Biochemist: The target is a phage protein, with this sequence: MKKPIVLTIAGSDISFTVTTDDYNAYLNEIMPDNKVAPAHNLVMRTVDTDHKEQLRGVLDNSPGASMQIAGLLTQQFAPAIEIAVKK

The starting binder is a nanobody, numbered sequentially along its chain: QLQLVESGGGLVQAGGSMRLSCAASGTLPILAMGWHRQAPGKQRELVARIGEYGTKYDDSVKGRFTISRDNTKNTVYLQMNSLKVEDTAVYYCAALVLVLVGGRYDPEFYWGQGTQVTVSS

Structural biologist: Every structure and binding effect here is a computer prediction, not a measurement.

Biochemist: The first variant puts isoleucine in place of Leu28 in CDR1 and leucine in place of Lys56 in CDR2. Leu28 has no lasting target contact, while Lys56 rests against target Asn28. True or false: predicted binding weakens.

Structural biologist: False; it barely shifts, so the starting design remains our reference. Ile28 finds no steady partner and Leu56 still meets Asn28, suggesting that this contact needs no positive charge.

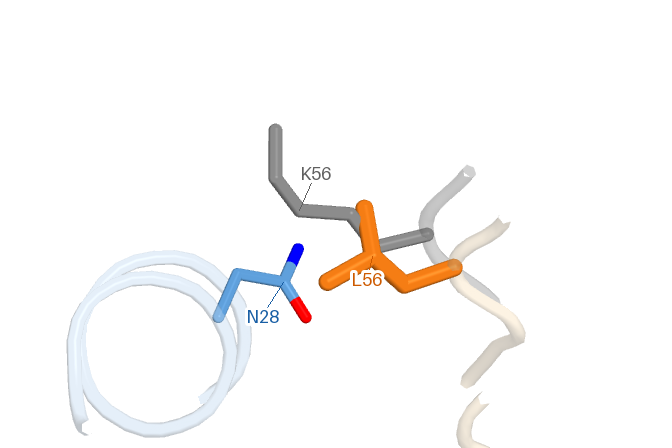
Leucine in place of Lys56 beside target Asn28, with the old side chain gray, the new one orange and the target blue. The close-ups each come from a single predicted structure, whose polar contacts are dashed; the description keeps to bonds found in a majority of the models.

Biochemist: Next come histidine in place of Tyr53 and valine in place of Gly54 in CDR2, with asparagine in place of Asp106 in CDR3. Tyr53 lies against target Thr20, Tyr23 and Phe77, and its backbone hydrogen-bonds to Asn24. Gly54 grazes Asn24, and Asp106 grazes target Met67. Is stronger binding predicted?

Structural biologist: No, predicted binding weakens. The variant has no reliable placement on the target, so contacts cannot explain the loss.

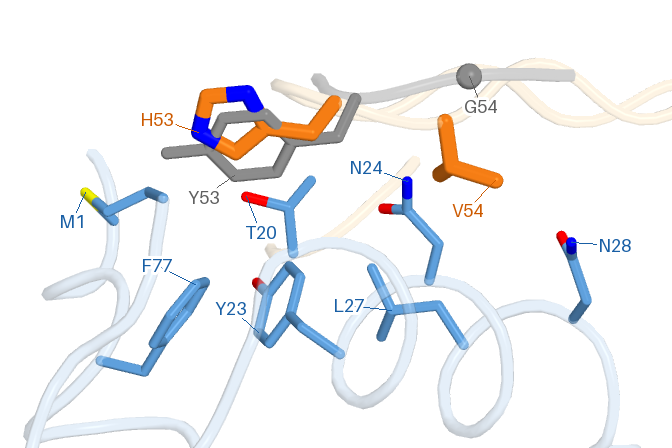
Histidine in place of Tyr53 and valine in place of Gly54, near target Thr20, Tyr23, Asn24 and Phe77.

Biochemist: Take lysine in place of that same Tyr53, with glycine in place of Leu96 and phenylalanine in place of Leu98 in CDR3. Leu96 contacts target Ile30, and Leu98 target Thr74 and Gln75. Is predicted affinity intact?

Structural biologist: No, it drops sharply, and no convincing complex emerges. Glycine may cost hydrophobic packing against Ile30, but the three effects cannot be separated.

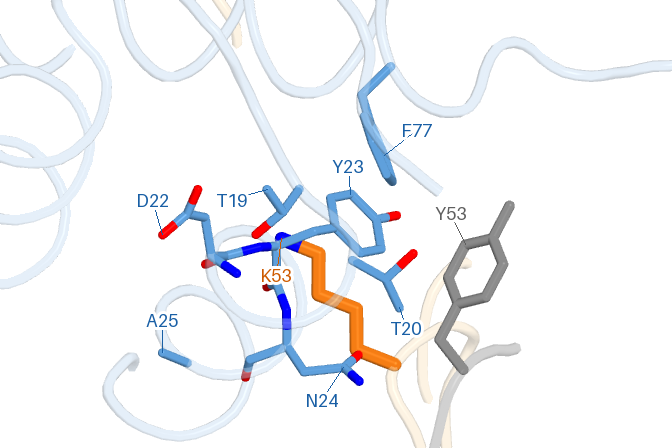
Lysine in place of Tyr53, overlaid on the reference pose, near target Thr20, Tyr23, Asn24 and Phe77.

Biochemist: Now glutamate in place of Tyr53, and tyrosine in place of Phe109, whose ring in CDR3 covers target Ile30, Met31, Pro32 and Lys35. True or false: the modelled binder becomes weaker.

Structural biologist: False; predicted binding hardly changes, and the reference stays. The binder shifts, with Glu53 hydrogen-bonding to target Asn28 and Tyr109 to the backbone of Ile30. Lost packing, including binder Leu98 against target Thr74, may offset those bonds.

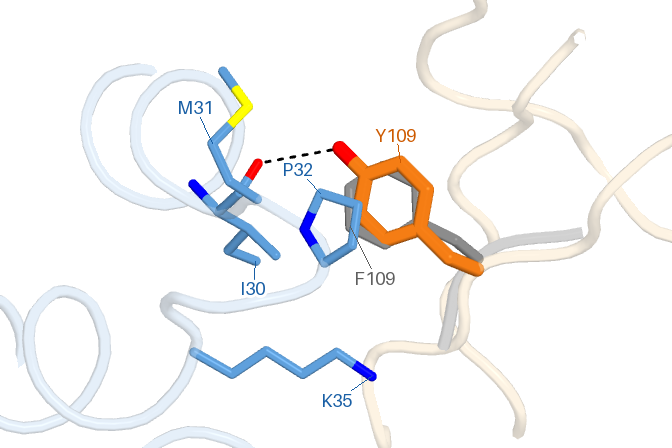
Tyrosine in place of Phe109, with target Ile30, Met31, Pro32 and Lys35.

Biochemist: Consider serine in place of Gly51 in CDR2, leucine in place of Lys56, and asparagine in place of Arg104 in CDR3. Gly51 has no steady partner, Lys56 meets target Asn28, and Arg104 leans on target Gln68. Do these bring stronger predicted binding?

Structural biologist: Yes, stronger binding is predicted, and this becomes the reference. Asn104 adds a hydrogen bond to Gln68, Ser51 brushes target Asn24 and Leu27, and Leu56 stays on Asn28. Leu56 looked neutral earlier, so the paired amides or the serine are likelier causes.

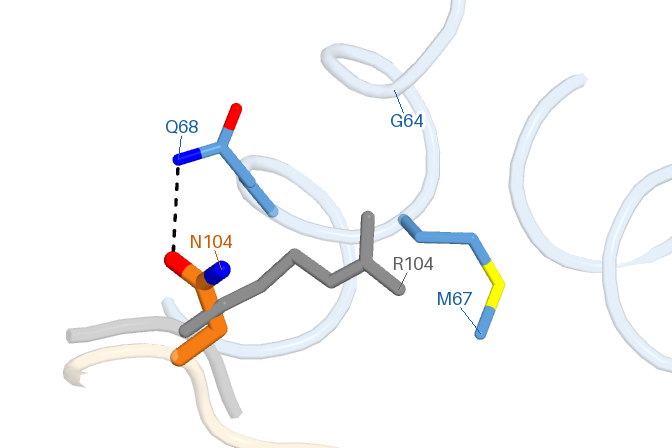
Asparagine in place of Arg104, near target Met67 and Gln68.

Biochemist: What about leucine in place of Asp106 and isoleucine in place of Pro107, both in CDR3? Asp106 skims target Met67; Pro107 contacts target Ile30 and Met67, its backbone hydrogen-bonding to Lys35. Is computed affinity unchanged?

Structural biologist: No, it actually increases, and both mutations carry forward. Ile107 keeps Ile30 and the backbone bond while reaching target Tyr26, and binder Leu98 gains target Ile83. Leu106 only skims Met67. Together they probably suit this largely nonpolar patch better.

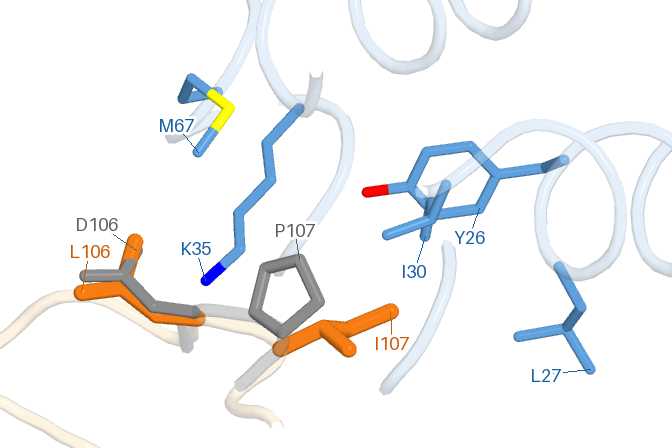
Isoleucine in place of Pro107 and leucine in place of Asp106, with target Tyr26, Ile30, Lys35 and Met67.

Biochemist: Then asparagine in place of Pro29 in CDR1, phenylalanine in place of Tyr53, and alanine in place of Val97 in CDR3. Pro29 lies along target Ile81, Glu82 and Ile83, Tyr53 now meets target Thr20, Tyr23 and Asn24, and Val97 has no stable contact. True or false: expected binding weakens.

Structural biologist: False; it stays about level, and none is kept. Asn29 merely grazes target Pro79, and binder Leu98 loses Ile83. Phe53 preserves the tyrosine's contacts, so the hydroxyl seems dispensable.

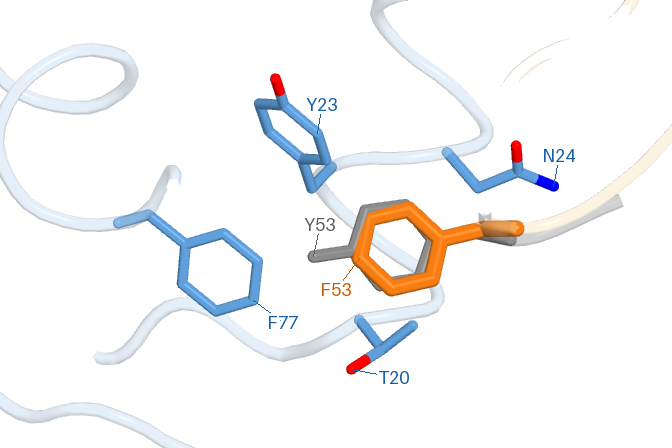
Phenylalanine in place of Tyr53, near target Thr20, Tyr23 and Asn24.

Biochemist: In CDR3, take leucine in place of Asn104 and asparagine in place of Tyr105. Asn104 hydrogen-bonds to target Gln68, and Tyr105 spans target Gly71, Leu72, Gln75 and Ile83. Does modelled binding strengthen?

Structural biologist: No, it weakens. Leu104 touches Gln68 without the hydrogen bond. Asn105 bonds to Gln75 but loses Leu72 and Ile83, and a small amide is probably a poor substitute for a ring lying across this helix.

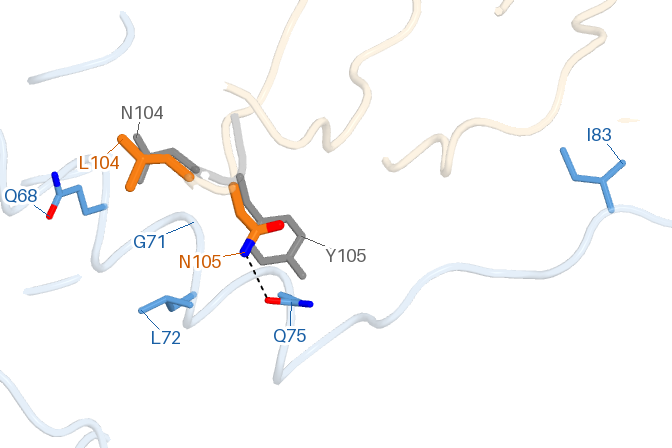
Asparagine in place of Tyr105 and leucine in place of Asn104, with target Gln68, Gly71, Leu72 and Gln75.

Biochemist: Next, aspartate in place of Leu28, which now contacts target Ala84, and asparagine in place of Val99 in CDR3, which brushes target Ile83 and Ala84. Does predicted affinity survive?

Structural biologist: Yes, it is intact, though the reference stays. Neither new residue holds a target contact, and some packing elsewhere goes too. The contacts around Ala84 seem to contribute little.

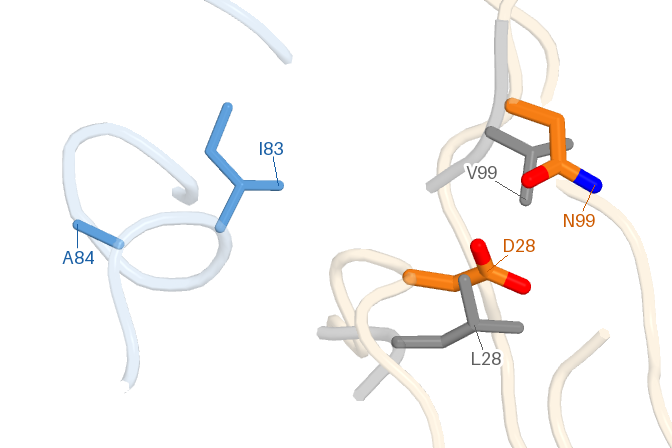
Aspartate in place of Leu28 and asparagine in place of Val99, with target Ile83 and Ala84.

Biochemist: In CDR2, consider isoleucine in place of Arg49 and methionine in place of Tyr53. Arg49 hydrogen-bonds to the target backbone at Leu27 and Ile30; Tyr53 rests on target Thr20, Tyr23 and Asn24. True or false: predicted binding weakens.

Structural biologist: True, it becomes much weaker. Ile49 scarcely reaches Leu27, Met53 settles against target Met1, Tyr23, Phe77 and Ala78, and nearby packing rearranges. Position 53 has tolerated other changes, so the likelier cause is losing arginine's hydrogen bonds, which isoleucine's side chain cannot make.

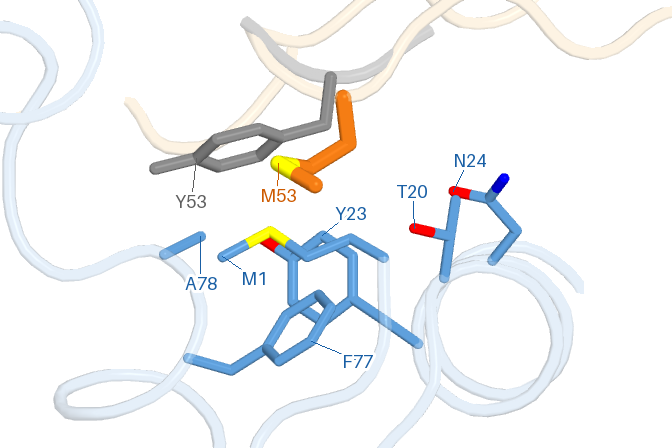
Methionine in place of Tyr53, with the reference overlaid on the new pose, near target Met1, Tyr23, Phe77 and Ala78.

Biochemist: Now arginine in place of Ser51, tryptophan in place of Leu96, and valine in place of Leu98. Ser51 grazes target Asn24 and Leu27, Leu96 meets target Ile30, and Leu98 target Thr74, Gln75 and Ile83. Is tighter binding expected?

Structural biologist: No, predicted binding is far weaker, with no trustworthy pose to inspect. Two bulky residues might crowd the interface while valine falls short, but that is conjecture.

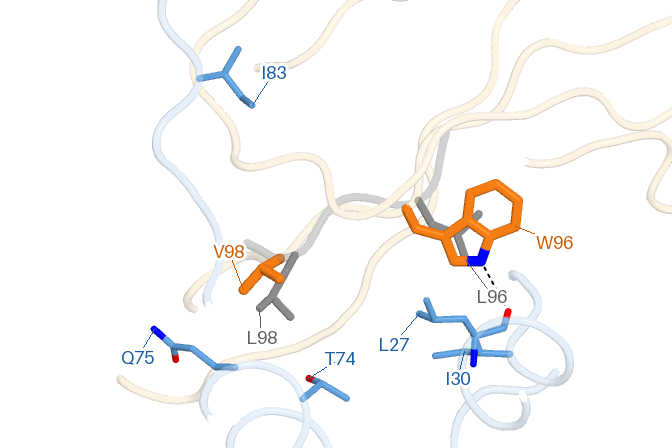
Valine in place of Leu98 and tryptophan in place of Leu96, with target Ile30, Thr74 and Gln75.

Biochemist: What of histidine in place of Pro29 and serine in place of Gly54? Pro29 lies along target Ile81 to Ile83, and Gly54 just reaches target Asn24. Does computed affinity stay the same?

Structural biologist: No, it rises, making this the reference. The binder shifts, with His29 against target Pro79 and Ala80 and Ser54 against Asn24, while binder Tyr53 releases Asn24 and Leu98 releases Ile83. Either mutation could be improving the fit.

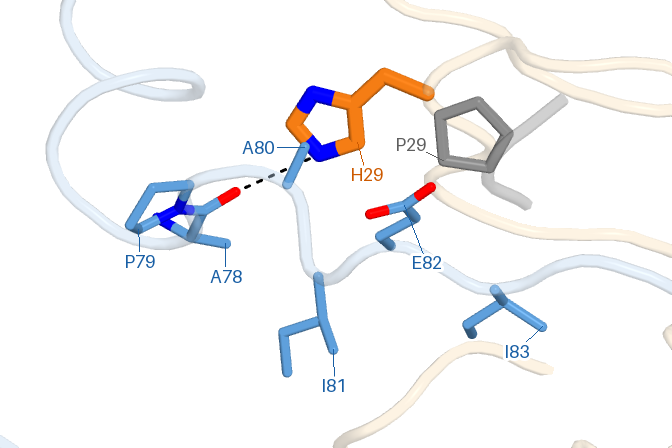
Histidine in place of Pro29, beside the target stretch from Ala78 to Ile83.

Biochemist: Take histidine in place of Ser54, glutamine in place of Leu98, and methionine in place of Phe109. Ser54 touches target Asn24, Leu98 target Thr74 and Gln75, and Phe109 target Ile30, Met31, Pro32 and Lys35. True or false: modelled binding suffers.

Structural biologist: True, it falls steeply, although His54 hydrogen-bonds to target Asn28, and Gln98 to Thr74 and the backbone of target Gly71. Met109 loses Ile30 and Lys35, and binder Ile107 loses its bond to Lys35. New polar bonds, which must compete with water, apparently cannot repay those losses.

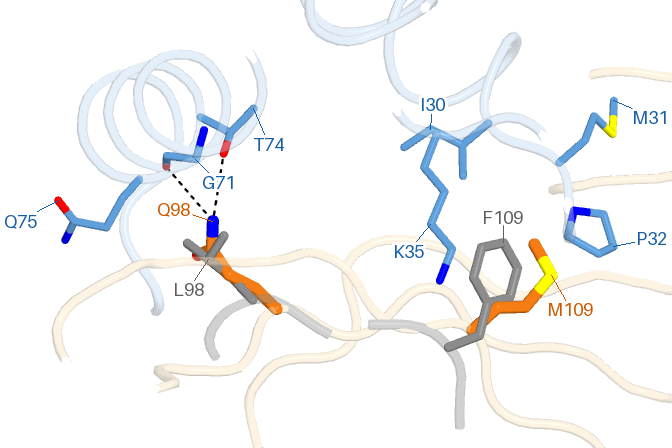
Methionine in place of Phe109 and glutamine in place of Leu98, with target Ile30, Met31, Pro32, Gly71 and Thr74.

Biochemist: Then arginine in place of His29, lysine in place of Leu56, and phenylalanine in place of Ile107. His29 meets target Pro79 and Ala80, Leu56 target Asn28, and Ile107 target Tyr26, Ile30 and Lys35. Does predicted binding improve?

Structural biologist: No, it weakens greatly, and the contacts do not explain why. Those contacts all persist, Arg29 bonds to the backbone of target Ala78, and Phe107 adds target Leu27 and Thr74. The ring may be too bulky, or the added charges unfavorable.

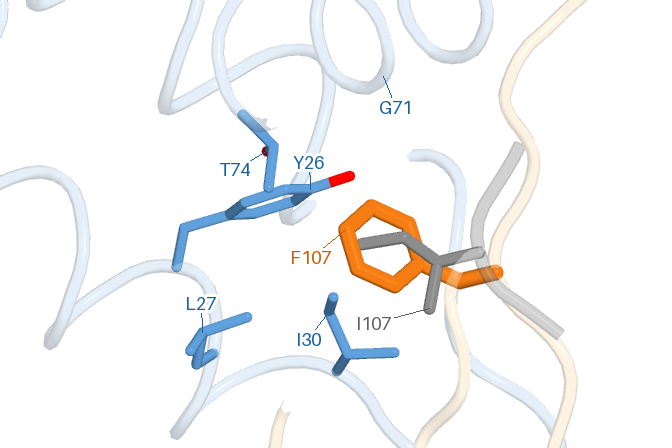
Phenylalanine in place of Ile107, among target Tyr26, Leu27, Ile30 and Thr74.

Biochemist: Consider methionine in place of Ile107 and asparagine in place of Phe109, two residues that share target Ile30 and Lys35. Is expected affinity preserved?

Structural biologist: No, it drops a long way. Met107 keeps isoleucine's contacts, but Asn109 leaves Ile30 and only skims target Met31, Pro32 and Lys35. That points to the missing aromatic ring.

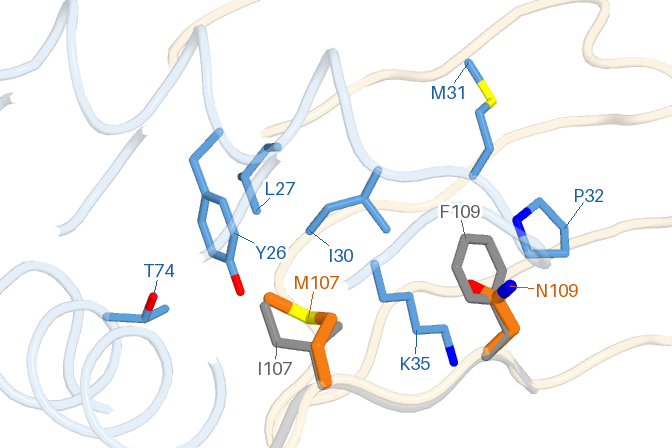
Methionine in place of Ile107 and asparagine in place of Phe109, with target Tyr26, Ile30, Met31, Pro32 and Lys35.

Biochemist: Now glutamine in place of Tyr53, which rests on target Thr20 and Tyr23, and tyrosine in place of Phe109, on that same Ile30 patch. True or false: weaker binding is predicted.

Structural biologist: False; predicted binding barely moves, and the reference stands. Gln53 makes only glancing contacts, and binder Ile107 loses its backbone bond. Tyr109 covers target Met31 and Pro32 and bonds to the backbone of Ile30, again suggesting that either ring serves.

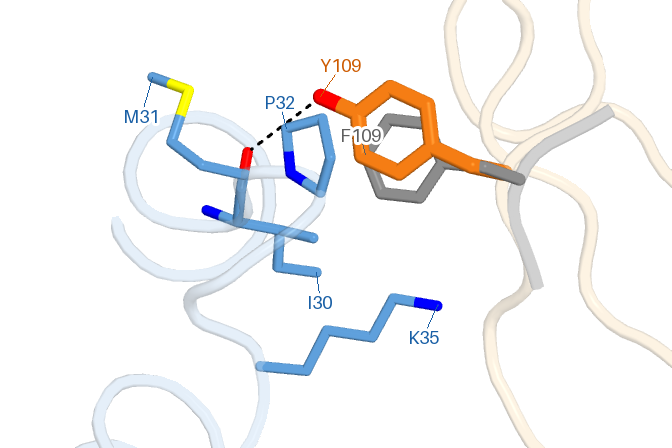
Tyrosine in place of Phe109, beside target Ile30, Met31, Pro32 and Lys35.

Biochemist: Take alanine in place of Ser51, phenylalanine in place of Leu106, and proline in place of Ile107. Ser51 grazes target Leu27, Leu106 now sits against target Met67, and Ile107 meets target Tyr26, Ile30 and Lys35. Does stronger computed binding result?

Structural biologist: No; it roughly matches the reference, which stays. Ala51 and Phe106 keep the same partners, while Pro107 trades Tyr26 for Met67. Isoleucine thus seems optional, and the earlier gain may owe more to replacing Asp106, though no variant isolates that.

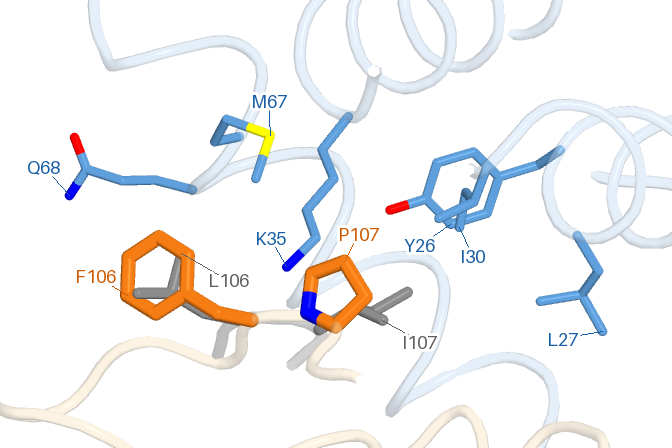
Proline in place of Ile107 and phenylalanine in place of Leu106, with target Tyr26, Ile30, Lys35 and Met67.

Biochemist: Which design comes out best overall?

Structural biologist: The one carrying His29, Ser51, Ser54, Leu56, Asn104, Leu106 and Ile107. It is predicted to bind far better than the start, with a confidently modelled interface. Its sequence is: QLQLVESGGGLVQAGGSMRLSCAASGTLHILAMGWHRQAPGKQRELVARISEYSTLYDDSVKGRFTISRDNTKNTVYLQMNSLKVEDTAVYYCAALVLVLVGGNYLIEFYWGQGTQVTVSS

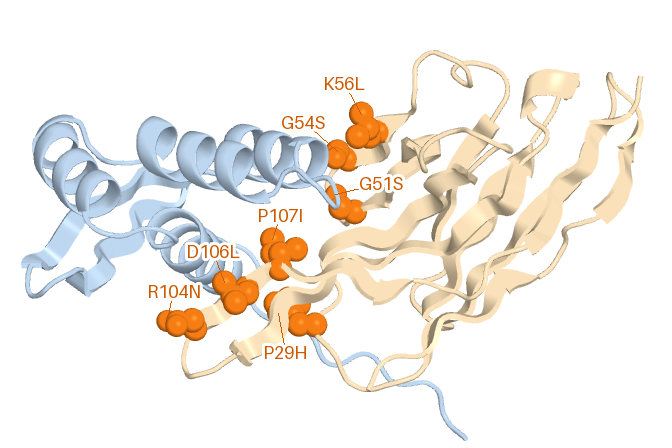
The final complex, with the target pale blue, the binder pale orange and side chains that differ from the start as orange spheres.

Biochemist: So what does this target want from a binder?

Structural biologist: The predictions favor nonpolar cover around target Ile30, Met31 and Pro32: phenylalanine or tyrosine at binder position 109, leucine at 96, and isoleucine or proline at 107, with framework His36, Leu46 and Trp111 alongside. They favor keeping binder Arg49 for its bonds to the target backbone. Binder Glu108 forms a salt bridge with target Lys35, though no variant tests it.

Along the target helix from Met67 to Gln75, they favor binder Leu98, Asn104, Tyr105 and a hydrophobic residue at 106. His29 and Ser54 help as a pair, while positions 28, 53 and 99 appear more forgiving.

Because the mutations come in groups, each assignment is an inference. Still, the predictions argue against removing Arg49 or the rings at 105 and 109, drastically resizing Leu96, or trading nonpolar packing for extra hydrogen bonds.